Designing an antibody against a SnoaL-like domain-containing protein

A glutamate projects from a helix of the target, a SnoaL-like domain-containing protein from Actinomycetes, and meets the heavy-chain loops of an antibody Fv. Beside it lie a hydrophobic patch and a strand edge, while nearby arginines face the light chain.

Target sequence: MLTTNRAAIARPAFVEDFFERWAKAWNEHDGDAVAELCADDLIYDEPALGDTVHGRGAIRNFVTAMDTEFPDHKFSLEGLYGEVGRPAVLVAWRFTGTHAATGRKVEFHGDDRLEFGEDGLISAYRCLYDNHAVLRQLGETSSR

Starting design: VH: QITLKESGPTLVKPTQTLTLTCTFSGFSLSTKGVVVSWIRQPPGKALEWLASISSINLIYYNPSLKSRLTVTKDTSKNQVVLTMTNMDPVDTATYYCARDSEAPFDYWGQGTLVTVSS VL: DIQMTQSPSSLSTSVGDRVTITCRASQDIDNLLAWYQQKPGKAPKLLIYDATSLQSGVASRFSGSGSGTDFTFTISSLQPEDVATYFCQQDLYGLYTFGQGTKLEIK

The predicted pose of the binder on its target:
């Protein structure tokens, strides 16, 4: 049990503890663990889903689907930046994985902006990457 | 015994890039929750925070100077490096590095005066 | 941006007197306020953090109070070695803003 407020989430130590849990949950492909880092009323922007979706269940389902589609996927940290004056961080990452249905390898970069509520959970999760680059890798063969 | 020491040039010409190194001992930047920051103080004026970097490379930059600043670290050498581009005479100040842990800026280096002049 | 308004800008008083310095934040910063002492030619020294917590090795005559937007730093009985400039500083969400300082002198 952890009582979290604005003072606690303003500290670098909170961000470090949170990022360790965040990285573990995503790289273990654990939809329940990812959802537990998020608020019930999470606002989730994911390019693969098109429109903004709501609720921690949406991100749980996305993680589960991604594990099915890319069972070996991995996120590697490329940068971590605090948003000065706001309870938010930007995570720059690199994705690698093999598409289960086609055997095609996919690699791309992106950013996640994570905004925290006063309860220490992600209240807004905005993911940014070039989805066209991903779809091209899945629909094209680079063997030529 | 925790110590920090700033090193680098003391005289820089306008438009040049300043590179300062903070070398510290008595703690490691690999320790969770530890942050090293750069702060400057123009003669007779208030302190101004520049940048911070944590043990997991969580980085914060002063928004008014962000385009001119880069902070990096070398944990094995106990060093943090600040680079500031396009120096101007108004950037003349004493530059400090400081540790942040449970308490903000609980240990400071002695500072190094950087003069920006032709 | 969060502005820190520190008052008074200077203060002259006698050894043994109680000294009070205030800081006002332009917005609610919870208890994320620190107080520093700086003597001429020296780096600042942390005295108080989280508004009320005394840093290790700092004399008990120094104290801090307040939360939200209004904060007070007190020296219960001024000593000769307390001549210095005192600064407040806030650190909400990685934004570090310092007050302009209060120069404390002895009559």
């Amino acid at each position: 049990m952890l009582t979290t407020n604005r003072a606690a989430i303003a500290r670098p130590a909170f961000v470090e503890d949170f990022f360790e849990r965040w990285a573990k949950a995503w790289n273990e492909h654990d939809g329940d663990a990812v959802a537990e880092l998020c608020a019930d009323d999470l606002i989730y922007d994911e390019p693969a889903l098109g429109d903004t979706v709501h609720g921690r269940g949406a991100i749980r389902n996305f993680v589960t689907a991604m594990d099915t589609e890319f069972p070996d996927h991995k996120f590697s940290l490329e940068g971590l930046y605090g948003e000065v004056g706001r309870p938010a961080v930007l995570v720059a990452w690199r994705f690698t994985g093999t598409h289960a249905a086609t055997g095609r390898k996919v690699e791309f970069h992106g950013d996640d902006r994570l905004e925290f509520g006063e309860d220490g959970l992600i209240s807004a999760y905005r993911c940014l990457y070039d989805n066209h680059a991903v779809l091209r890798q899945l629909g094209e063969t680079s063997s030529r | 015994q925790i110590t920090l020491k700033e090193s680098g040039p003391t005289l820089v010409k306008p438009t040049q890039t300043l590179t300062l190194t903070c070398t510290f001992s008595g703690f490691s930047l690999s320790t969770k929750g530890v942050v090293v920051s750069w702060i400057r103080q123009p003669p007779g004026k208030a302190l101004e925070w520049l940048a911070s970097i944590s043990s997991i490379n969580l980085i914060y930059y002063n928004p008014s100077l962000k385009s001119r600043l880069t902070v990096t670290k070398d944990t094995s050498k106990n060093q943090v490096v600040l680079t500031m581009t396009n120096m101007d005479p108004v950037d003349t100040a004493t530059y400090y590095c400081a540790r942040d842990s449970e308490a903000p800026f609980d240990y400071w280096g002695q500072g190094t005066l950087v003069t920006v002049s032709s | 941006d969060i502005q820190m308004t520190q008052s008074p800008s200077s203060l002259s008083t006698s050894v043994g007197d109680r000294v009070t310095i205030t800081c006002r934040a332009s917005q609610d910063i919870d208890n994320l306020l620190a107080w520093y002492q700086q003597k001429p030619g020296k780096a600042p020294k942390l005295l108080i953090y989280d508004a009320t917590s005394l840093q290790s090795g700092v004399a008990s005559r120094f104290s801090g109070s307040g939360s939200g937007t209004d904060f007070t730093f007190t020296i219960s009985s001024l000593q000769p070695e307390d001549v210095a400039t005192y600064f407040c500083q806030q650190d909400l969400y990685g934004l570090y803003t310092f007050g302009q300082g209060t120069k404390l002198e002895i009559k």

The structures and binding outcomes described here all come from computation, and none has been measured. Numbering runs sequentially along each chain, which makes that glutamate target Glu16. Each mutant is compared with the baseline, the best design so far.

1. What does light-chain L95V do? The mutant ranks about level with the baseline, which stays unchanged. Leucine at this CDR-L3 position rests against target Val84, and the shorter valine still reaches it, so the extra carbon seems to add little.

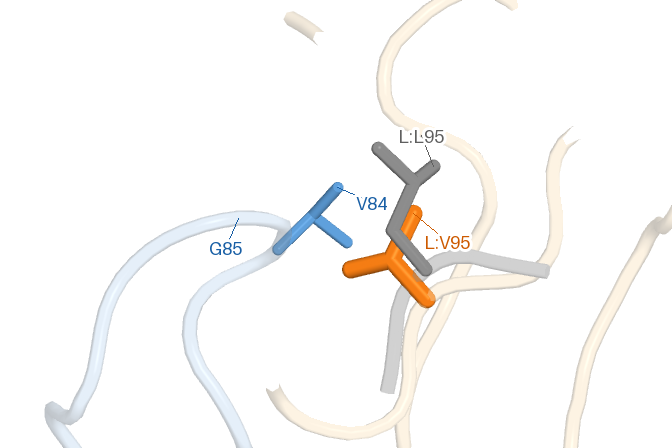
Light-chain L95V is shown near target Val84 and Gly85, with the old side chain gray, the new one orange and target residues blue. Here and below, any dashes link polar atoms that lie close in one sampled model; only those that persist from model to model count as bonds in the text.

2. How does heavy-chain I56N fare? It ranks lower and is dropped. Isoleucine in CDR-H2 lies against target Glu16, Phe19 and Leu80, whereas asparagine keeps only Glu16. A polar amide is probably a poor cover for the hydrophobic patch formed by the phenylalanine and leucine.

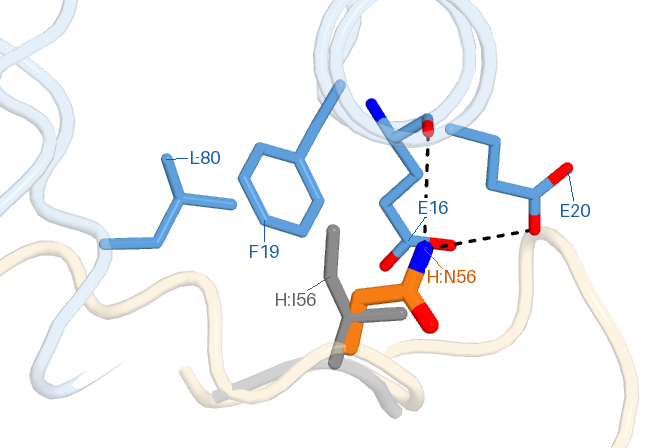
Heavy-chain I56N is shown with target Glu16, Phe19, Glu20 and Leu80.

3. What follows from light-chain D91I? The ranking hardly moves, and the baseline stands. This CDR-L3 aspartate forms a salt bridge with target Arg11, while isoleucine only grazes target Ala10 and Pro12. The backbone of heavy-chain Glu102 gains a hydrogen bond to that arginine, which may offset the loss.

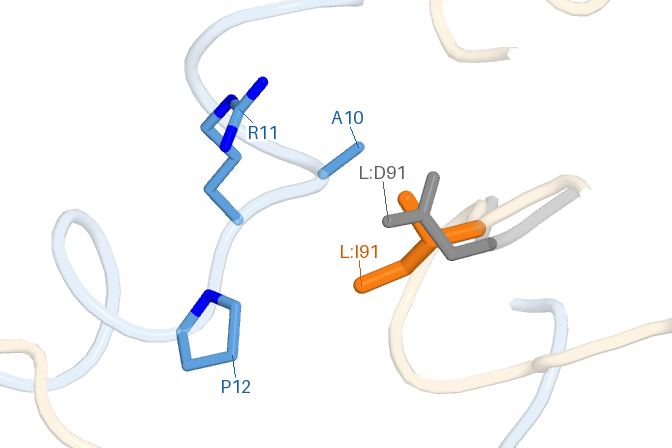
Light-chain D91I is shown with target Ala10, Arg11 and Pro12.

4. Where does heavy-chain N57W place the design? It ranks lower, so asparagine stays. Both the old and new side chains at this CDR-H2 position merely brush target Leu80. The large indole gains no real packing, and the contacts do not explain the decline.

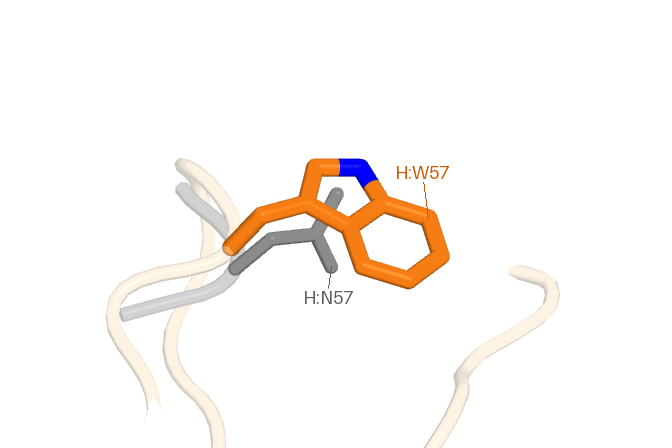
Heavy-chain N57W is shown with no target residue near enough to draw.

5. What happens with heavy-chain I59K and Y60F together? The pair ranks lower and is set aside. Lysine preserves the backbone hydrogen bonds from CDR-H2 to target Leu80 and Gly82, but loses isoleucine's contact with target Tyr81. Phenylalanine covers target Gly82 and Val84 as tyrosine does. Elsewhere, light-chain Asp30 loses its salt bridge to target Arg6. Either loss could matter, and neither edit can be singled out.

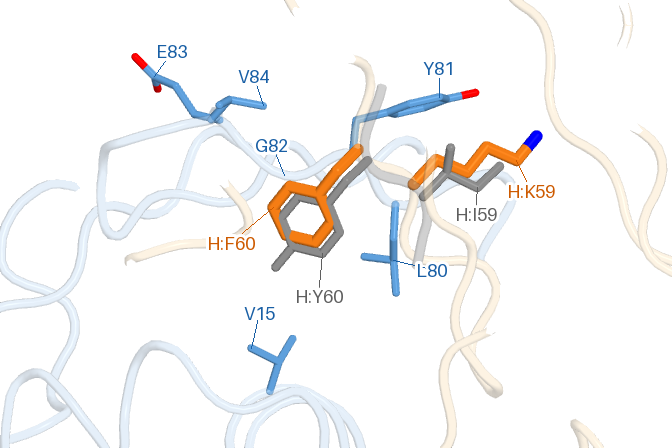
Heavy-chain I59K and Y60F are shown with target Leu80, Tyr81, Gly82 and Val84.

6. How do heavy-chain S54N and light-chain D91H compare with the baseline? This mutant ranks higher, and both edits are carried forward. In CDR-H2, serine scarcely reaches target Glu16, but the longer asparagine hydrogen-bonds to it. Histidine gives up the salt bridge to target Arg11 and only skims target Ala10. The new hydrogen bond is a plausible source of the gain, although the edits are not tested separately.

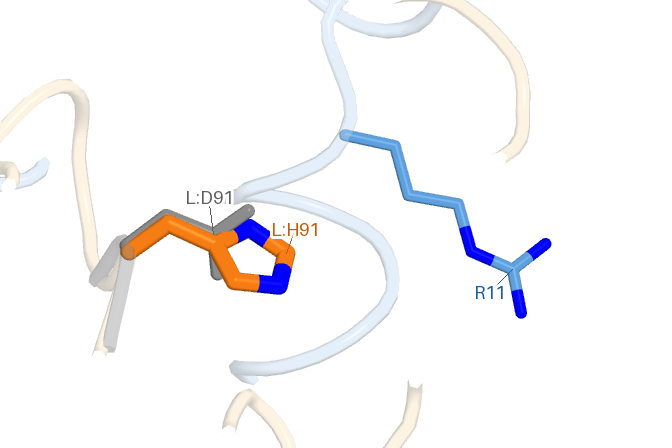
Light-chain D91H is shown with target Arg11.

7. What comes of heavy-chain G33I with heavy-chain L58F? The design ranks far lower, and neither edit is kept. In the baseline, the glycine's backbone in CDR-H1 bonds to target Glu16, and the CDR-H2 leucine sits among target Val15, Leu80 and Tyr81. The mutant cannot be placed reliably on the target, so its contacts are unknown. Crowding by the larger side chains is one possibility.

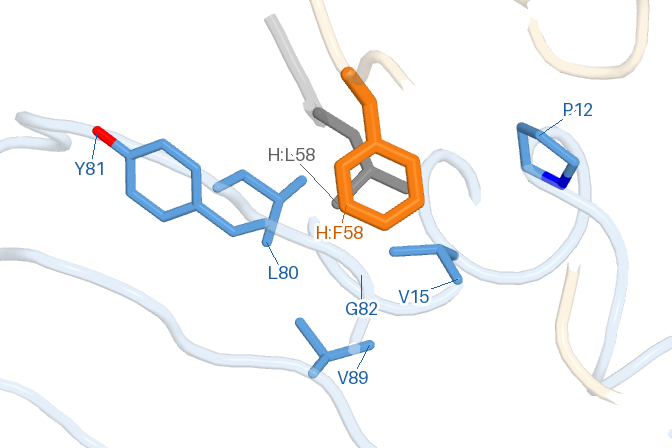
Heavy-chain L58F is shown with target Pro12, Val15, Leu80, Tyr81, Gly82 and Val89.

8. What is the effect of light-chain L92W and G94V? They rank far lower and are discarded. The original CDR-L3 residues make only glancing contacts. Tryptophan now leans on target Ala7 and bonds through its backbone to target Arg11, while valine touches little. The antibody shifts, bringing heavy-chain Leu58 and Tyr60 against target Pro12 and breaking the salt bridges from light-chain Asp28 and Asp30 to target Arg6. The added bulk seems to fit poorly in the original arrangement.

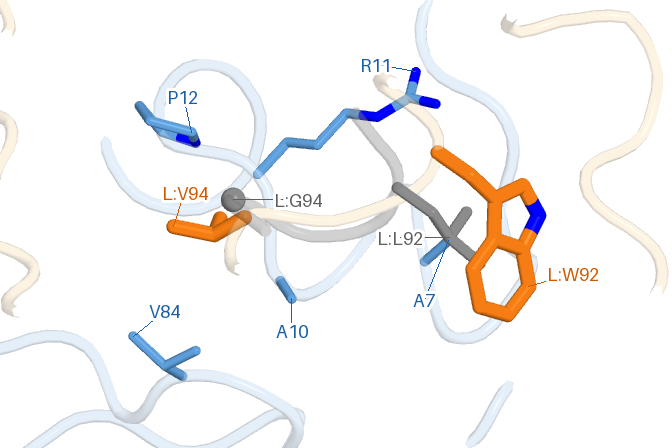
Light-chain L92W and G94V are shown near target Ala7, Ala10, Arg11, Pro12 and Val84, with the old binder laid onto the new pose.

9. How does heavy-chain D100T fare alongside light-chain I29V? The mutant ranks higher and becomes the baseline. The CDR-H3 aspartate lightly touches target Pro12, and the CDR-L1 isoleucine target Arg6, but neither replacement holds a steady contact. Packing against target Ala7 passes from light-chain Leu32 to light-chain Asp30. These contacts do not account for the gain, which might instead involve loop shape.

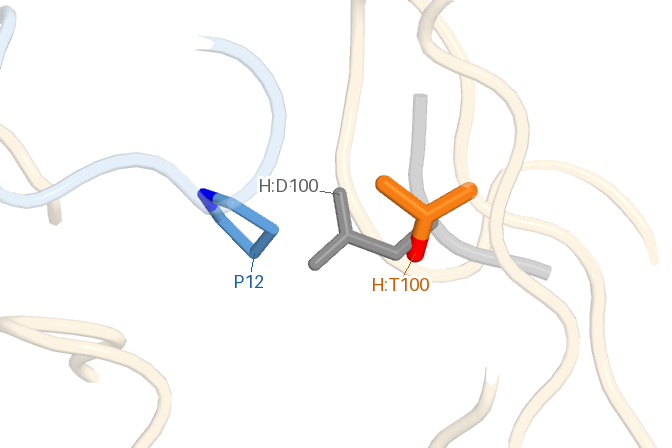
Heavy-chain D100T is shown with target Pro12.

10. What do heavy-chain K32S and Y60F do together? The result ranks far lower, leaving the baseline in place. The CDR-H1 lysine forms salt bridges with target Asp17 and Glu20, whereas the short, neutral serine just grazes target Glu16. Phenylalanine again keeps its contacts with target Gly82 and Val84, and light-chain Tyr93 gains a hydrogen bond to target Arg6. Lost charge pairing is a likely cost, but Y60F also appears in the lower-ranked fifth mutant and may contribute.

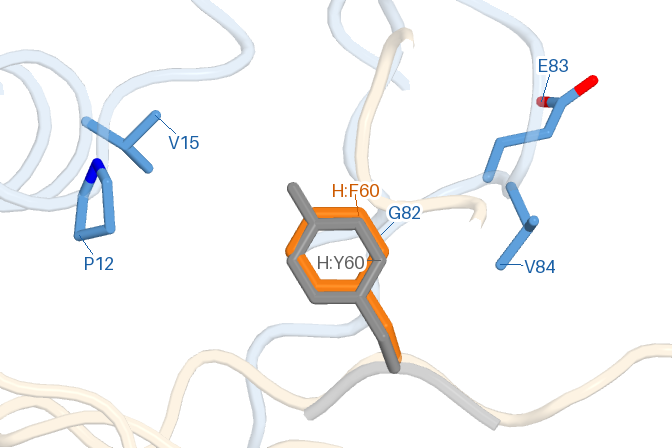
Heavy-chain Y60F is shown with target Pro12, Val15, Gly82, Glu83 and Val84.

11. Where does light-chain L32S land? It ranks lower, so leucine remains. That CDR-L1 leucine now lies against target Arg11, while serine makes only faint contact with target Ala7. Light-chain Asp30 also loses its hold on that alanine. New contacts from heavy-chain Tyr60 to target Glu83 and from light-chain Tyr93 to target Arg6 apparently fail to make up for the lost packing.

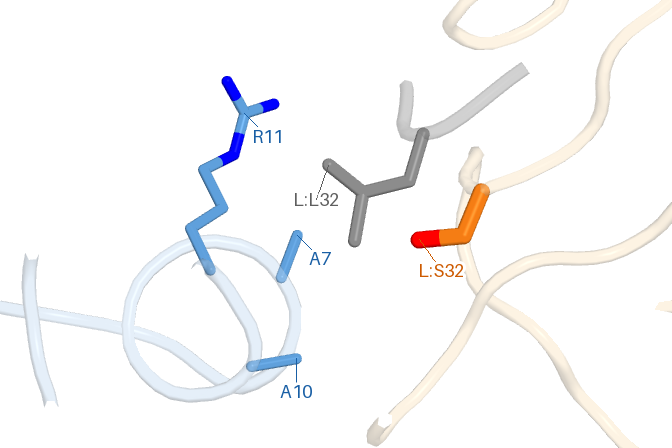
Light-chain L32S is shown with target Ala7, Ala10 and Arg11.

12. What about light-chain L95D? This edit ranks higher and joins the baseline. Aspartate rests against target Val84, as do leucine and the valine tried earlier, so the contacts leave the improvement unexplained. No new salt bridge appears. Together, the variants suggest that this position does not need a large hydrophobic side chain.

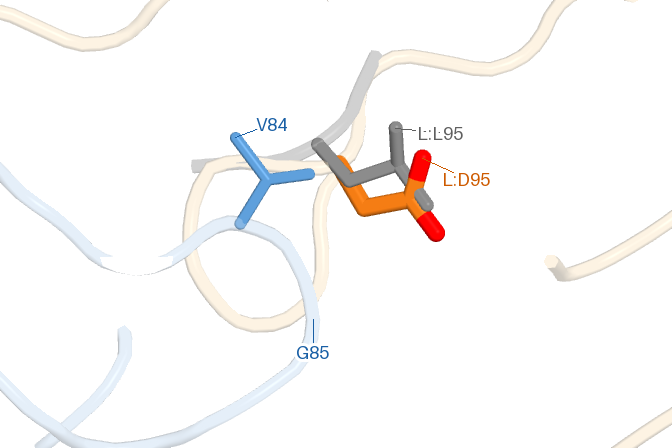
Light-chain L95D is shown with target Val84 and Gly85.

13. How does heavy-chain G33I do alone? It ranks lower and is not retained. The backbone hydrogen bond to target Glu16 survives, and isoleucine adds contact with target Ala13, but light-chain Asp30 no longer lies against target Arg6. Glycine may permit a loop shape that a branched residue strains. The decline is milder than in the seventh mutant, hinting that L58F contributes there, although the baselines differ.

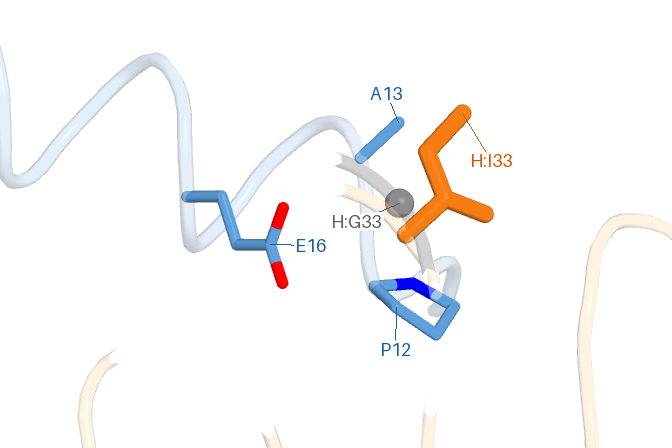
Heavy-chain G33I is shown with target Pro12, Ala13 and Glu16.

14. What results from heavy-chain I56A and I59E? The combination ranks far lower, and both isoleucines stay. Like asparagine before it, alanine keeps target Glu16 but loses target Phe19 and Leu80. Glutamate retains both the backbone pairing and the contact with target Tyr81. Uncovering the hydrophobic patch probably hurts again, though the added negative charge may carry its own cost.

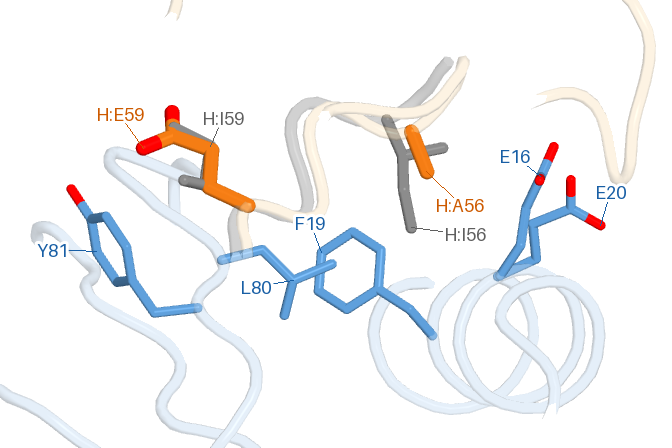
Heavy-chain I56A and I59E are shown with target Glu16, Phe19, Glu20, Leu80 and Tyr81.

15. How does heavy-chain I56W combine with light-chain Y93D? The mutant ranks far lower and is dropped. Tryptophan keeps isoleucine's partners and also reaches target Glu20, Ala23 and Leu77. The CDR-L3 tyrosine spreads across target Arg6, Ile9, Ala10, Gly85, Arg86 and Pro87, with a backbone hydrogen bond to that glycine, whereas aspartate makes only marginal contacts. Light-chain Asp28 also loses its backbone bond to target Arg6. Removing the aromatic ring is the likelier cause, but the tryptophan is never tested alone.

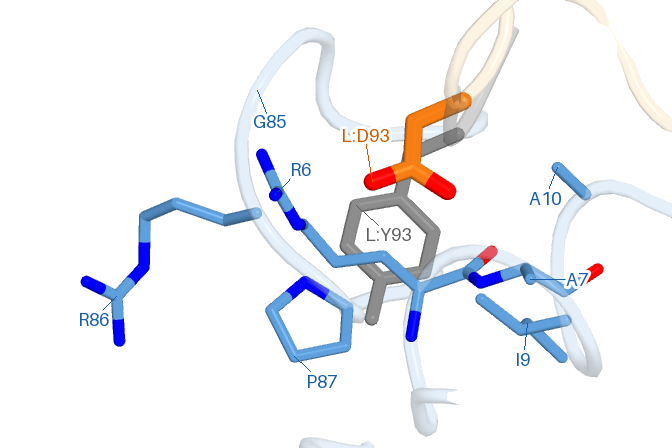
Light-chain Y93D is shown with target Arg6, Ala7, Ile9, Ala10, Gly85, Arg86 and Pro87.

16. What does light-chain D28L do? The rank is essentially unchanged, and the baseline holds. This CDR-L1 aspartate has a salt bridge to target Arg6 in the starting design, but by now retains only a backbone hydrogen bond to it. Leucine makes the same bond, which probably explains the tolerance.

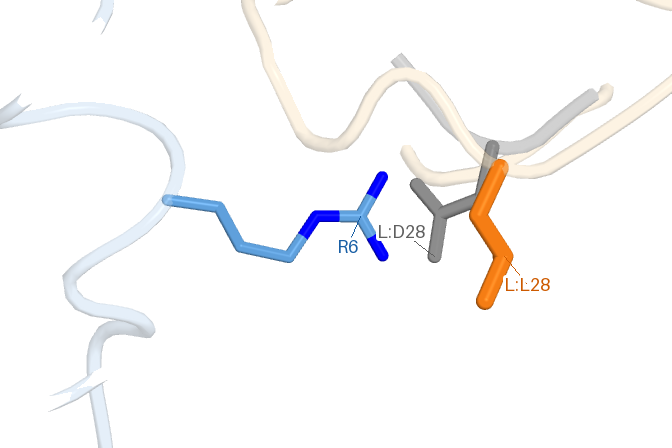
Light-chain D28L is shown with target Arg6.

17. Where do heavy-chain L58Y and light-chain L92I leave the design? It ranks far lower, and neither edit is adopted. Tyrosine keeps leucine's contacts with target Val15, Leu80, Tyr81 and Val89 and adds target Gly82. The light-chain isoleucine remains at the fringe of target Arg6 and Ala10. The contacts offer no clear explanation. An aromatic ring may fit poorly at heavy-chain position 58, but both rings tried there come with another edit.

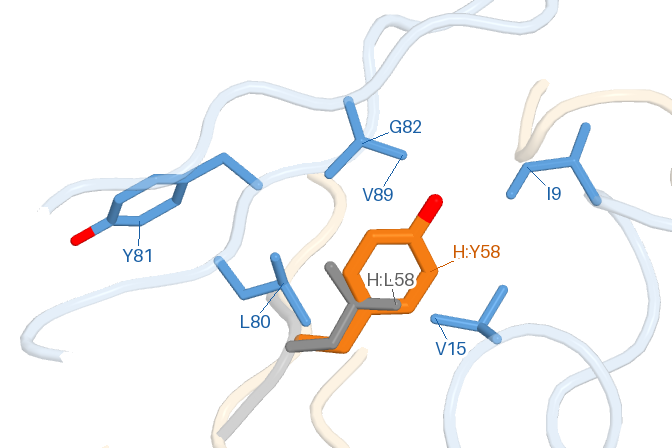
Heavy-chain L58Y is shown with target Ile9, Val15, Leu80, Tyr81, Gly82 and Val89.

The best design overall is the twelfth mutant, carrying heavy-chain S54N and D100T with light-chain I29V, D91H and L95D. It ranks far higher than the start, and its interface is predicted with confidence.

Final design: VH: QITLKESGPTLVKPTQTLTLTCTFSGFSLSTKGVVVSWIRQPPGKALEWLASINSINLIYYNPSLKSRLTVTKDTSKNQVVLTMTNMDPVDTATYYCARTSEAPFDYWGQGTLVTVSS VL: DIQMTQSPSSLSTSVGDRVTITCRASQDVDNLLAWYQQKPGKAPKLLIYDATSLQSGVASRFSGSGSGTDFTFTISSLQPEDVATYFCQQHLYGDYTFGQGTKLEIK

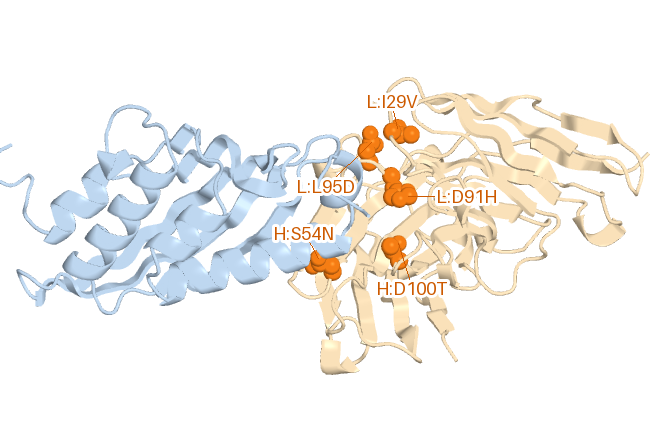
The final complex is shown with the target pale blue, the binder pale orange and the side chains that differ from the start as orange spheres.

Along the target's acidic helix, the predictions favor positive charge and hydrogen-bond donors. Heavy-chain Lys32 pairs with target Asp17 and Glu20, while heavy-chain Ser55 and the backbone of heavy-chain Gly33 bond to target Glu16. Heavy-chain Asn54 may help, although its hydrogen bond is not among the final contacts.

At the hydrophobic patch and strand edge, they favor aliphatic side chains. Heavy-chain Ile56 covers target Phe19 and Leu80, heavy-chain Leu58 sits beside target Val15 and Val89, and heavy-chain Ile59 pairs with the strand backbone while touching target Tyr81. Heavy-chain Trp49, Tyr60 and Pro63 surround target Val84, together with light-chain position 95, where aspartate is preferred.

In the light chain, the favored design keeps aromatic Tyr93 between the target's helix and loop, with acidic Asp30 and Asp50 facing target Arg6 and Arg11 respectively. Light-chain positions 28 and 91 tolerate losing their charge. The predictions argue against small or polar residues at heavy-chain 56 and light-chain 32, and against bulk at heavy-chain 33 and 57. With less certainty, because the edits come in pairs, they also discourage removing heavy-chain Lys32 or light-chain Tyr93, placing a ring at heavy-chain 58 or a charge at heavy-chain 59, and enlarging light-chain 92 and 94.